User: This site is awkward because opposite charges sit side by side. Two neighbouring arginines on a strand run straight into a turn rich in aspartate, and beside them lie a histidine, some asparagines and a small greasy patch of leucine and proline. A binder has to pair with each charge without crowding its like, and still bury something. The target is an actophorin-like protein from the coral Acropora, possibly just one domain of it, and the binder is a nanobody. Both are numbered straight along the chains shown, not by an antibody scheme.

Target sequence: MANSGVTVSEDCIKRFNEMKKDHKHSFLIMSIKGQKQVEVDELGKQNTPEDNNEETFNTMKKKVLEQNEPKYIVFDFLYETNDGRRDKLAFINWCSDDCNVKKKMLHSSSEDAVKKAVNGVQIKVQANDRGELDYQAILERLRRSGK

Starting nanobody: QVQLQESGGGLVQAGGSLRLSCAASGGTDSIRAMAWFRQAPGKAREFAAGIERYYGFTDYEDSVKGRFTISRDNAKNTMYLQMNSLKPEDTAVYYCAASDDPSRYVSPDPEGYDYWGKGTQVTVSS

Backbone model:
Amino acid sequence: MANSGVTVSEDCIKRFNEMKKDHKHSFLIMSIKGQKQVEVDELGKQNTPEDNNEETFNTMKKKVLEQNEPKYIVFDFLYETNDGRRDKLAFINWCSDDCNVKKKMLHSSSEDAVKKAVNGVQIKVQANDRGELDYQAILERLRRSGK
Amino acid sequence: QVQLQESGGGLVQAGGSLRLSCAASGGTDSIRAMAWFRQAPGKAREFAAGIERYYGFTDYEDSVKGRFTISRDNAKNTMYLQMNSLKPEDTAVYYCAASDDPSRYVSPDPEGYDYWGKGTQVTVSS
Repeated sequence: MANSGVTVSEDCIKRFNEMKKDHKHSFLIMSIKGQKQVEVDELGKQNTPEDNNEETFNTMKKKVLEQNEPKYIVFDFLYETNDGRRDKLAFINWCSDDCNVKKKMLHSSSEDAVKKAVNGVQIKVQANDRGELDYQAILERLRRSGK
Repeated sequence: QVQLQESGGGLVQAGGSLRLSCAASGGTDSIRAMAWFRQAPGKAREFAAGIERYYGFTDYEDSVKGRFTISRDNAKNTMYLQMNSLKPEDTAVYYCAASDDPSRYVSPDPEGYDYWGKGTQVTVSS
């Protein structure tokens, strides 16, 4: 399928790099604006030892579900293993099965540009209903990646 | 190349306090976590405390929890270990360690760390 022509804003790239390099944001929510450009919708605050990572995810999920729009999400999963504490960035492609067909098509055809802009995520997940936007399920996939 | 230099070791009576420092130099922007390990004569090197650079997570070996406090000054690239209520069994060479693993930040395993200092002696007398 041909490229949609939708661009990714420099702000998306900047905020993603802040997540990857400086661990400054617990999540990044992006969406297409005006059928032309992927822009930042919202940033999570920096994770702290006092925060619960699953609660942070569910707060982000609530914000995403309140808007009936496709989203591109990067989430910073924090978890423990036998070998110590780990974090991993997950790319979550949120596109509800209930969304308008035109929005679905634009979102899907723009996904590759977003994936290139967020180079360095450790896992990529498709979510099409609220049950698939699930903290424990995604975390289990991250744990199975082993590293 | 990251290099680590410990300081602050010495002789102290039981119940006393010491503060160890570990200054990091070289490609320090890559350091994700730092830790203190200790090795008593004839024993294996054991984890004492660790700290992660960004979120502020710390971990402690059970035997030092409540008595030792780890901290880090990111601007100075220096890690500290405040050791209070010292006991003779705390006598050991204390080693600073650092990891640049981007996804794993604090480990109790010495093999989780890429860079090591030369160590500083702590001796706690009865």

How does the starting design meet that surface?

Advisor: Every structure and every binding effect discussed here is computed; none has been measured. In the model, CDR3 lies along the target's R85-R86-D87 strand, with binder residues S103, Y105 and V106 making backbone hydrogen bonds to it. CDR2 supplies Y54, Y55 and F57 for packing and D59 for a salt bridge with target R85. From CDR1, R32 pairs with target D87.

User: Take Y54→L first. Y54 is in CDR2 and packs on the target's D22 and H23. What does leucine do there?

Advisor: This mutation is predicted to diminish binding sharply, so the starting design remains the best design so far. The model finds no dependable placement for L54, so its new contacts can't be read. A likely reason is that leucine is smaller and has no aromatic ring to lay against H23.

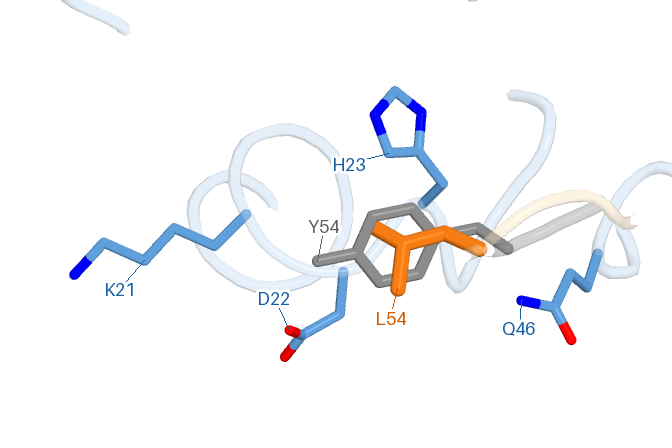
Close-up of Y54→L, with the old side chain in gray, the new one in orange and target residues K21, D22, H23 and Q46 in blue. Each close-up shows one of several predicted models, with close polar atoms joined by dashes; the discussion ignores those that don't recur across predictions.

User: Next, Y105→P in CDR3. Y105 makes a backbone hydrogen bond with target R85, while its ring packs on R85, R86 and D87.

Advisor: Predicted affinity falls, and the mutation is not kept. Again the model gives no reliable position for the new residue. Proline is rigid and has no ring of the aromatic kind, which probably suits it poorly to a position that uses both its backbone and its side chain.

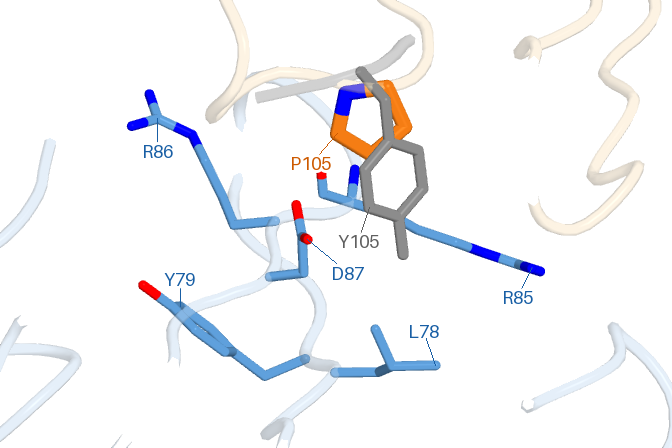
Close-up of Y105→P beside target residues L78, Y79, R85, R86 and D87.

User: What about a variant with two mutations, Y105→R and D109→S? Y105 has the contacts just described, and D109, also in CDR3, has no steady contact with the target.

Advisor: The pair is expected to reduce affinity strongly, and the starting design still stands. Neither new residue is placed with confidence. R105 would bring positive charge towards the target's R85 and R86, a plausible source of repulsion, but the two mutations came together and their shares can't be separated.

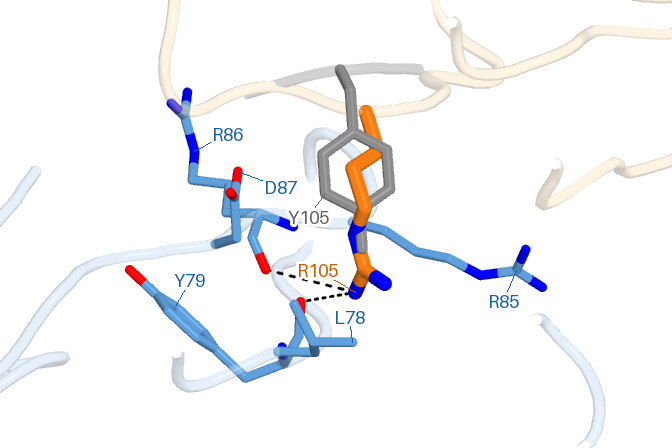
Close-up of Y105→R beside target residues L78, Y79, R85, R86 and D87.

User: Now two mutations in CDR2: Y55→T and D59→W. Y55 hydrogen-bonds to target H23, D76 and D87 and packs on H23, N47, L78 and D87. D59 forms the salt bridge with R85.

Advisor: Together they are predicted to be very harmful, so neither is carried forward. The modelled interface is too uncertain to show what T55 or W59 touches. The variant gives up a large aromatic side chain and a negative charge facing R85; either loss could matter, and this result doesn't say which does.

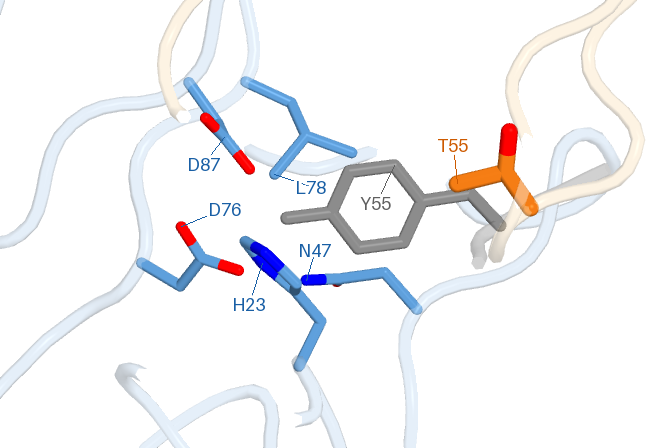
Close-up of Y55→T, laid onto the earlier design's pose, with target residues H23, N47, D76, L78 and D87.

User: V106→I is a much smaller change. V106, in CDR3, touches the target through a backbone hydrogen bond with R85.

Advisor: This one is predicted to boost binding, and V106→I joins the best design so far. The backbone hydrogen bond stays, and the I106 side chain now packs on R85 as well. Isoleucine is slightly larger than valine and just as greasy, so a little extra contact with the arginine's carbon chain may be the gain.

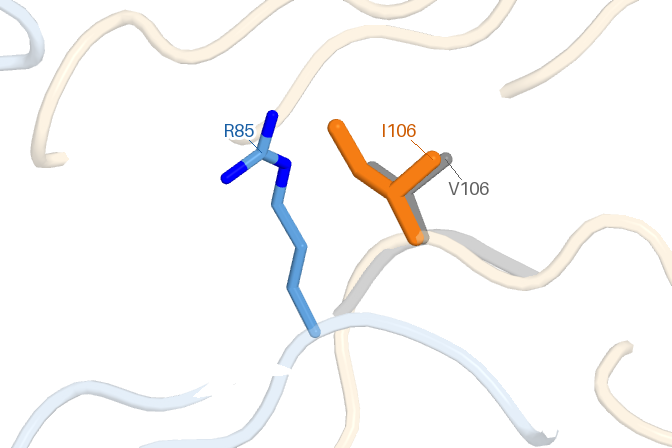
Close-up of V106→I beside target residue R85.

User: On top of that, try D59→Q with S103→D. D59 has its salt bridge with target R85, and S103 makes a backbone hydrogen bond with D87.

Advisor: The pair is predicted to be harmless: affinity stays about level, and the best design so far is left unchanged. Q59 swaps the salt bridge for a hydrogen bond to R85 and packs on it. D103 keeps the backbone bond and adds a hydrogen bond to the target's Q122, while I106 loses its packing on R85. Gains and losses may roughly cancel, though the contacts can't prove it.

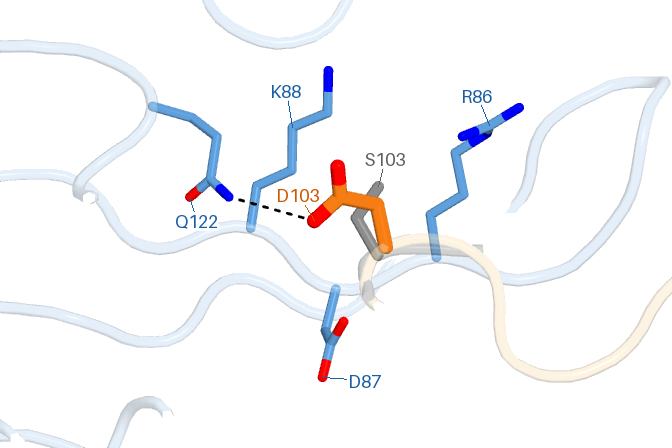
Close-up of S103→D beside target residues R86, D87, K88 and Q122.

User: R104→I, then. R104 packs on target D83 and R86 and forms a salt bridge with D83, but its positive charge also sits close to R86.

Advisor: Removing that like charge doesn't pay off here: predicted affinity falls, and R104 stays. I104 packs on R85 and R86 and makes a backbone hydrogen bond with R85. In exchange, the D83 salt bridge goes, and so do D59's salt bridge with R85 and the backbone bonds of S103 and Y105. Isoleucine can't pair with an aspartate, which probably accounts for part of the loss.

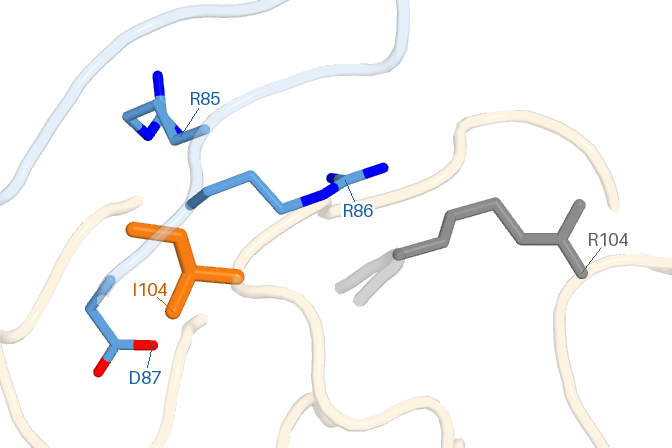
Close-up of R104→I, the old binder laid onto the new pose, with target residues R85, R86 and D87.

User: What happens with S103→G? The serine's listed contact is its backbone hydrogen bond with target D87.

Advisor: S103→G is expected to enhance affinity, and it is carried forward alongside I106. G103 makes the same backbone bond to D87, so the contacts don't explain the improvement. They do suggest that the serine side chain wasn't doing anything essential for the target.

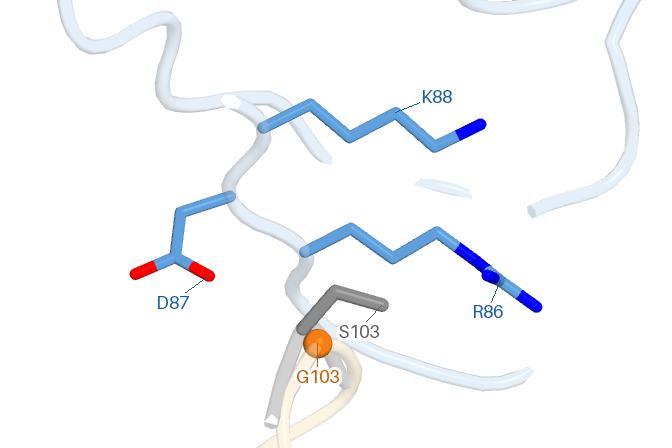
Close-up of S103→G beside target residues R86, D87 and K88.

User: Now two lysines in CDR3, P102→K and D109→K. P102 only grazes target D87, and D109 has no steady contact.

Advisor: Predicted affinity rises, and both mutations enter the best design so far. K109 packs on the target's D83 and forms a salt bridge with it, a natural match of opposite charges that the original aspartate couldn't offer. K102 has no steady contact. Elsewhere, R32 and D101 each gain a hydrogen bond to H23, although D101 also sits near the like-charged D87. K109 has the clearest contact, but the pair was never split, so it can't take sole credit.

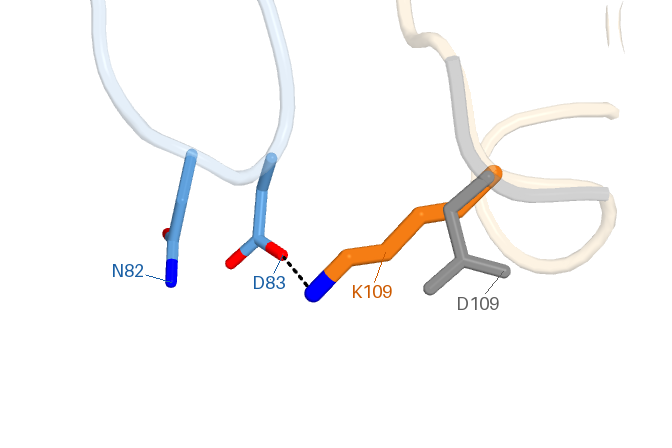
Close-up of D109→K beside target residues N82 and D83.

User: Back to position 54, with Y54→W. The tyrosine still packs on target D22 and H23, and tryptophan would keep an aromatic ring there.

Advisor: Even so, the mutation is predicted to be harmful, and Y54 is retained. W54 packs on the same two residues, D22 and H23, so the contacts don't show why it does worse. Tryptophan's greater bulk may fit less well, but that is only a guess.

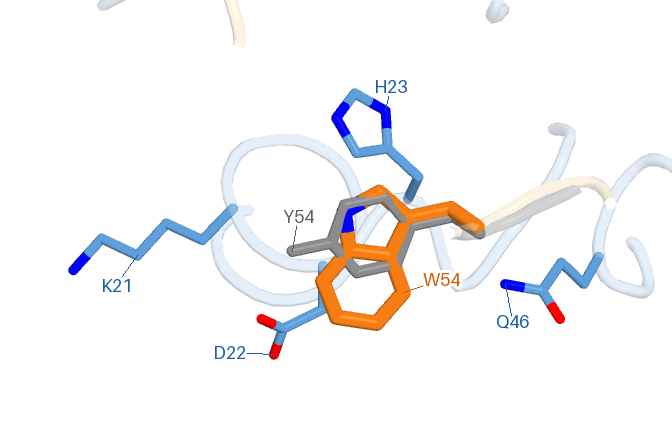
Close-up of Y54→W beside target residues K21, D22, H23 and Q46.

User: And Y55→Q? Y55 now packs on target H23, N47, L78 and D87, with hydrogen bonds to D76 and D87.

Advisor: Glutamine is expected to reduce affinity, so Y55 stays. Q55 hydrogen-bonds to the backbone of H23 and packs on H23, Q46 and N47, and F57 picks up contact with T48. Lost are the tyrosine's contacts with L78, D76 and D87, along with R32's hydrogen bond to H23. Glutamine is polar but has no ring, so it probably can't replace the tyrosine's packing.

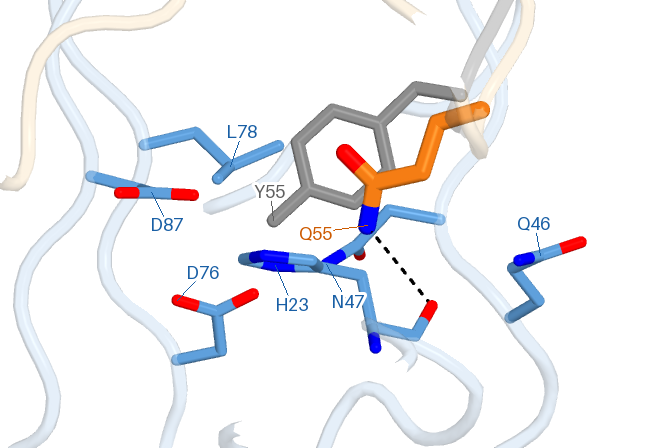
Close-up of Y55→Q beside target residues H23, Q46, N47, D76, L78 and D87.

User: In CDR1, consider R32→H. The arginine hydrogen-bonds to target H23, packs on it, and forms a salt bridge with D87.

Advisor: Binding is predicted to diminish sharply, and R32 is kept. No trustworthy position emerges for H32. Histidine is shorter than arginine and mostly uncharged at neutral pH, so it is likely a weaker partner for D87.

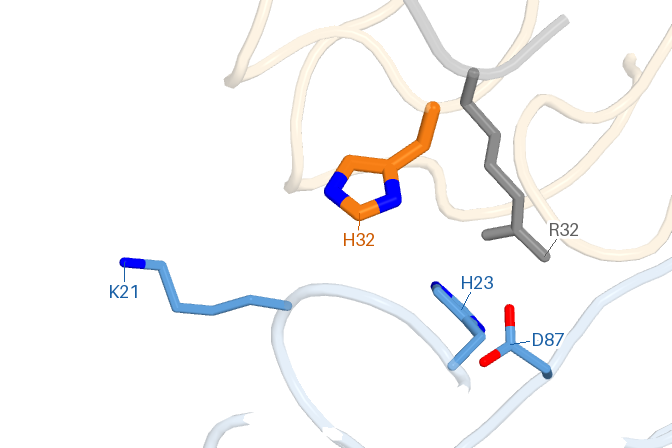
Close-up of R32→H beside target residues K21, H23 and D87.

User: Next, F57→L together with D59→G. F57 packs on target P49, L78 and R85; D59 packs on R85 and forms a salt bridge with it.

Advisor: A large drop in affinity is predicted, and the best design so far doesn't change. Neither new side chain is placed reliably. Leucine offers less surface than phenylalanine, and glycine has no charge for R85, but the pair alone can't divide the blame.

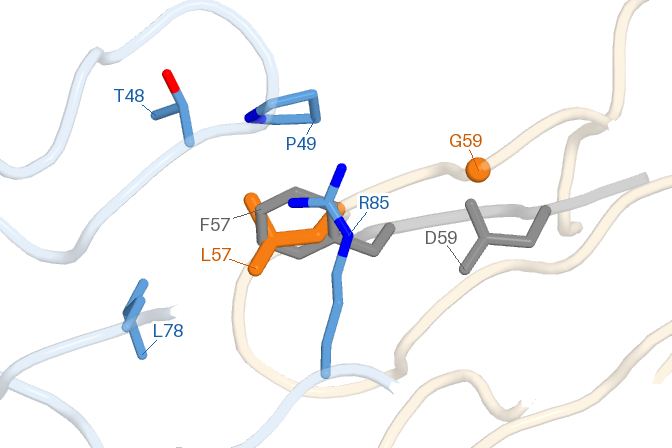
Close-up of F57→L and D59→G beside target residues T48, P49, L78 and R85.

User: Then F57→L by itself, with D59 left in place to hold R85?

Advisor: On its own it is still predicted to be very harmful, and F57 remains. So the leucine is enough to cause a large loss, while the effect of D59→G stays unknown. L57 has no dependable placement either; the missing aromatic ring is the likeliest reason.

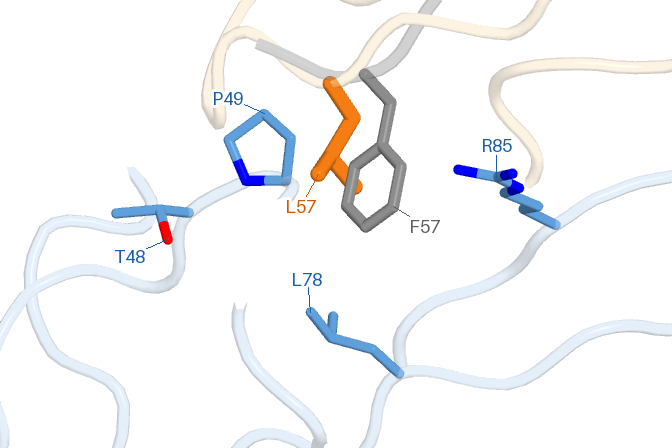
Close-up of F57→L alone beside target residues T48, P49, L78 and R85.

User: One more at position 55: Y55→V. The tyrosine's packing on target H23, N47, L78 and D87 and its hydrogen bonds to D76 and D87 are all at stake.

Advisor: Predicted affinity falls steeply, and the mutation is rejected. The model can't place V55 with confidence. Valine is small and its side chain can't hydrogen-bond, so it probably replaces neither the packing nor the polar contacts.

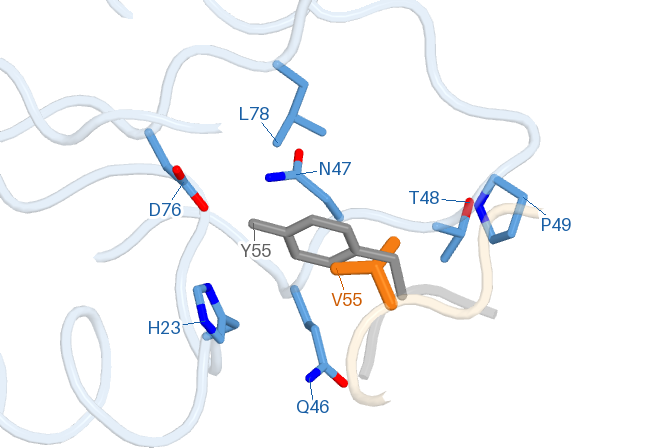
Close-up of Y55→V beside target residues H23, Q46, N47, T48, P49, D76 and L78.

User: Which design comes out on top, then?

Advisor: The one carrying V106→I, S103→G, P102→K and D109→K. It is predicted to bind far better than the starting design, though whether it binds at all is untested.

Final nanobody: QVQLQESGGGLVQAGGSLRLSCAASGGTDSIRAMAWFRQAPGKAREFAAGIERYYGFTDYEDSVKGRFTISRDNAKNTMYLQMNSLKPEDTAVYYCAASDDKGRYISPKPEGYDYWGKGTQVTVSS

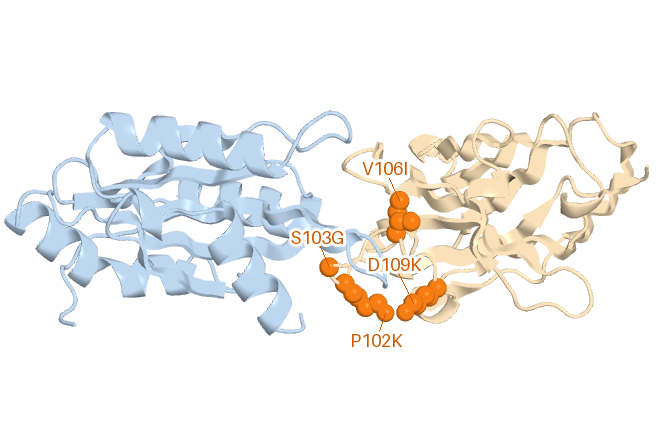
The whole final complex, with the target in pale blue, the nanobody in pale orange and the side chains that differ from the start as orange spheres.

User: What does this target want from a binder?

Advisor: The predictions favor large aromatics in CDR2. Tyrosine at 54 does better than leucine or tryptophan against D22 and H23. Tyrosine at 55 does better than glutamine or valine, since it both packs and hydrogen-bonds. Phenylalanine at 57 covers P49, L78 and R85, and leucine is a poor substitute.

Charges should face their opposites. R32 suits D87, and histidine doesn't replace it. D59 suits R85; glutamine looked tolerable there, but only alongside another mutation. K109 reaches D83, with its share of the gain unproven because P102→K came with it. R104 is a compromise: it sits near R86, yet isoleucine is predicted to be worse.

Along the R85-D87 strand, CDR3 needs its backbone free to pair. Glycine is favored at 103 and isoleucine at 106, though I106's extra packing on R85 isn't listed in the final model, so that explanation is tentative. Y105 should keep its ring: proline is predicted to hurt, and so is arginine, though that was tested only with D109→S.

What to avoid, then, is trimming the CDR2 aromatics, putting proline into the strand pairing, or trading a well-matched charge for a neutral side chain without checking what it was holding.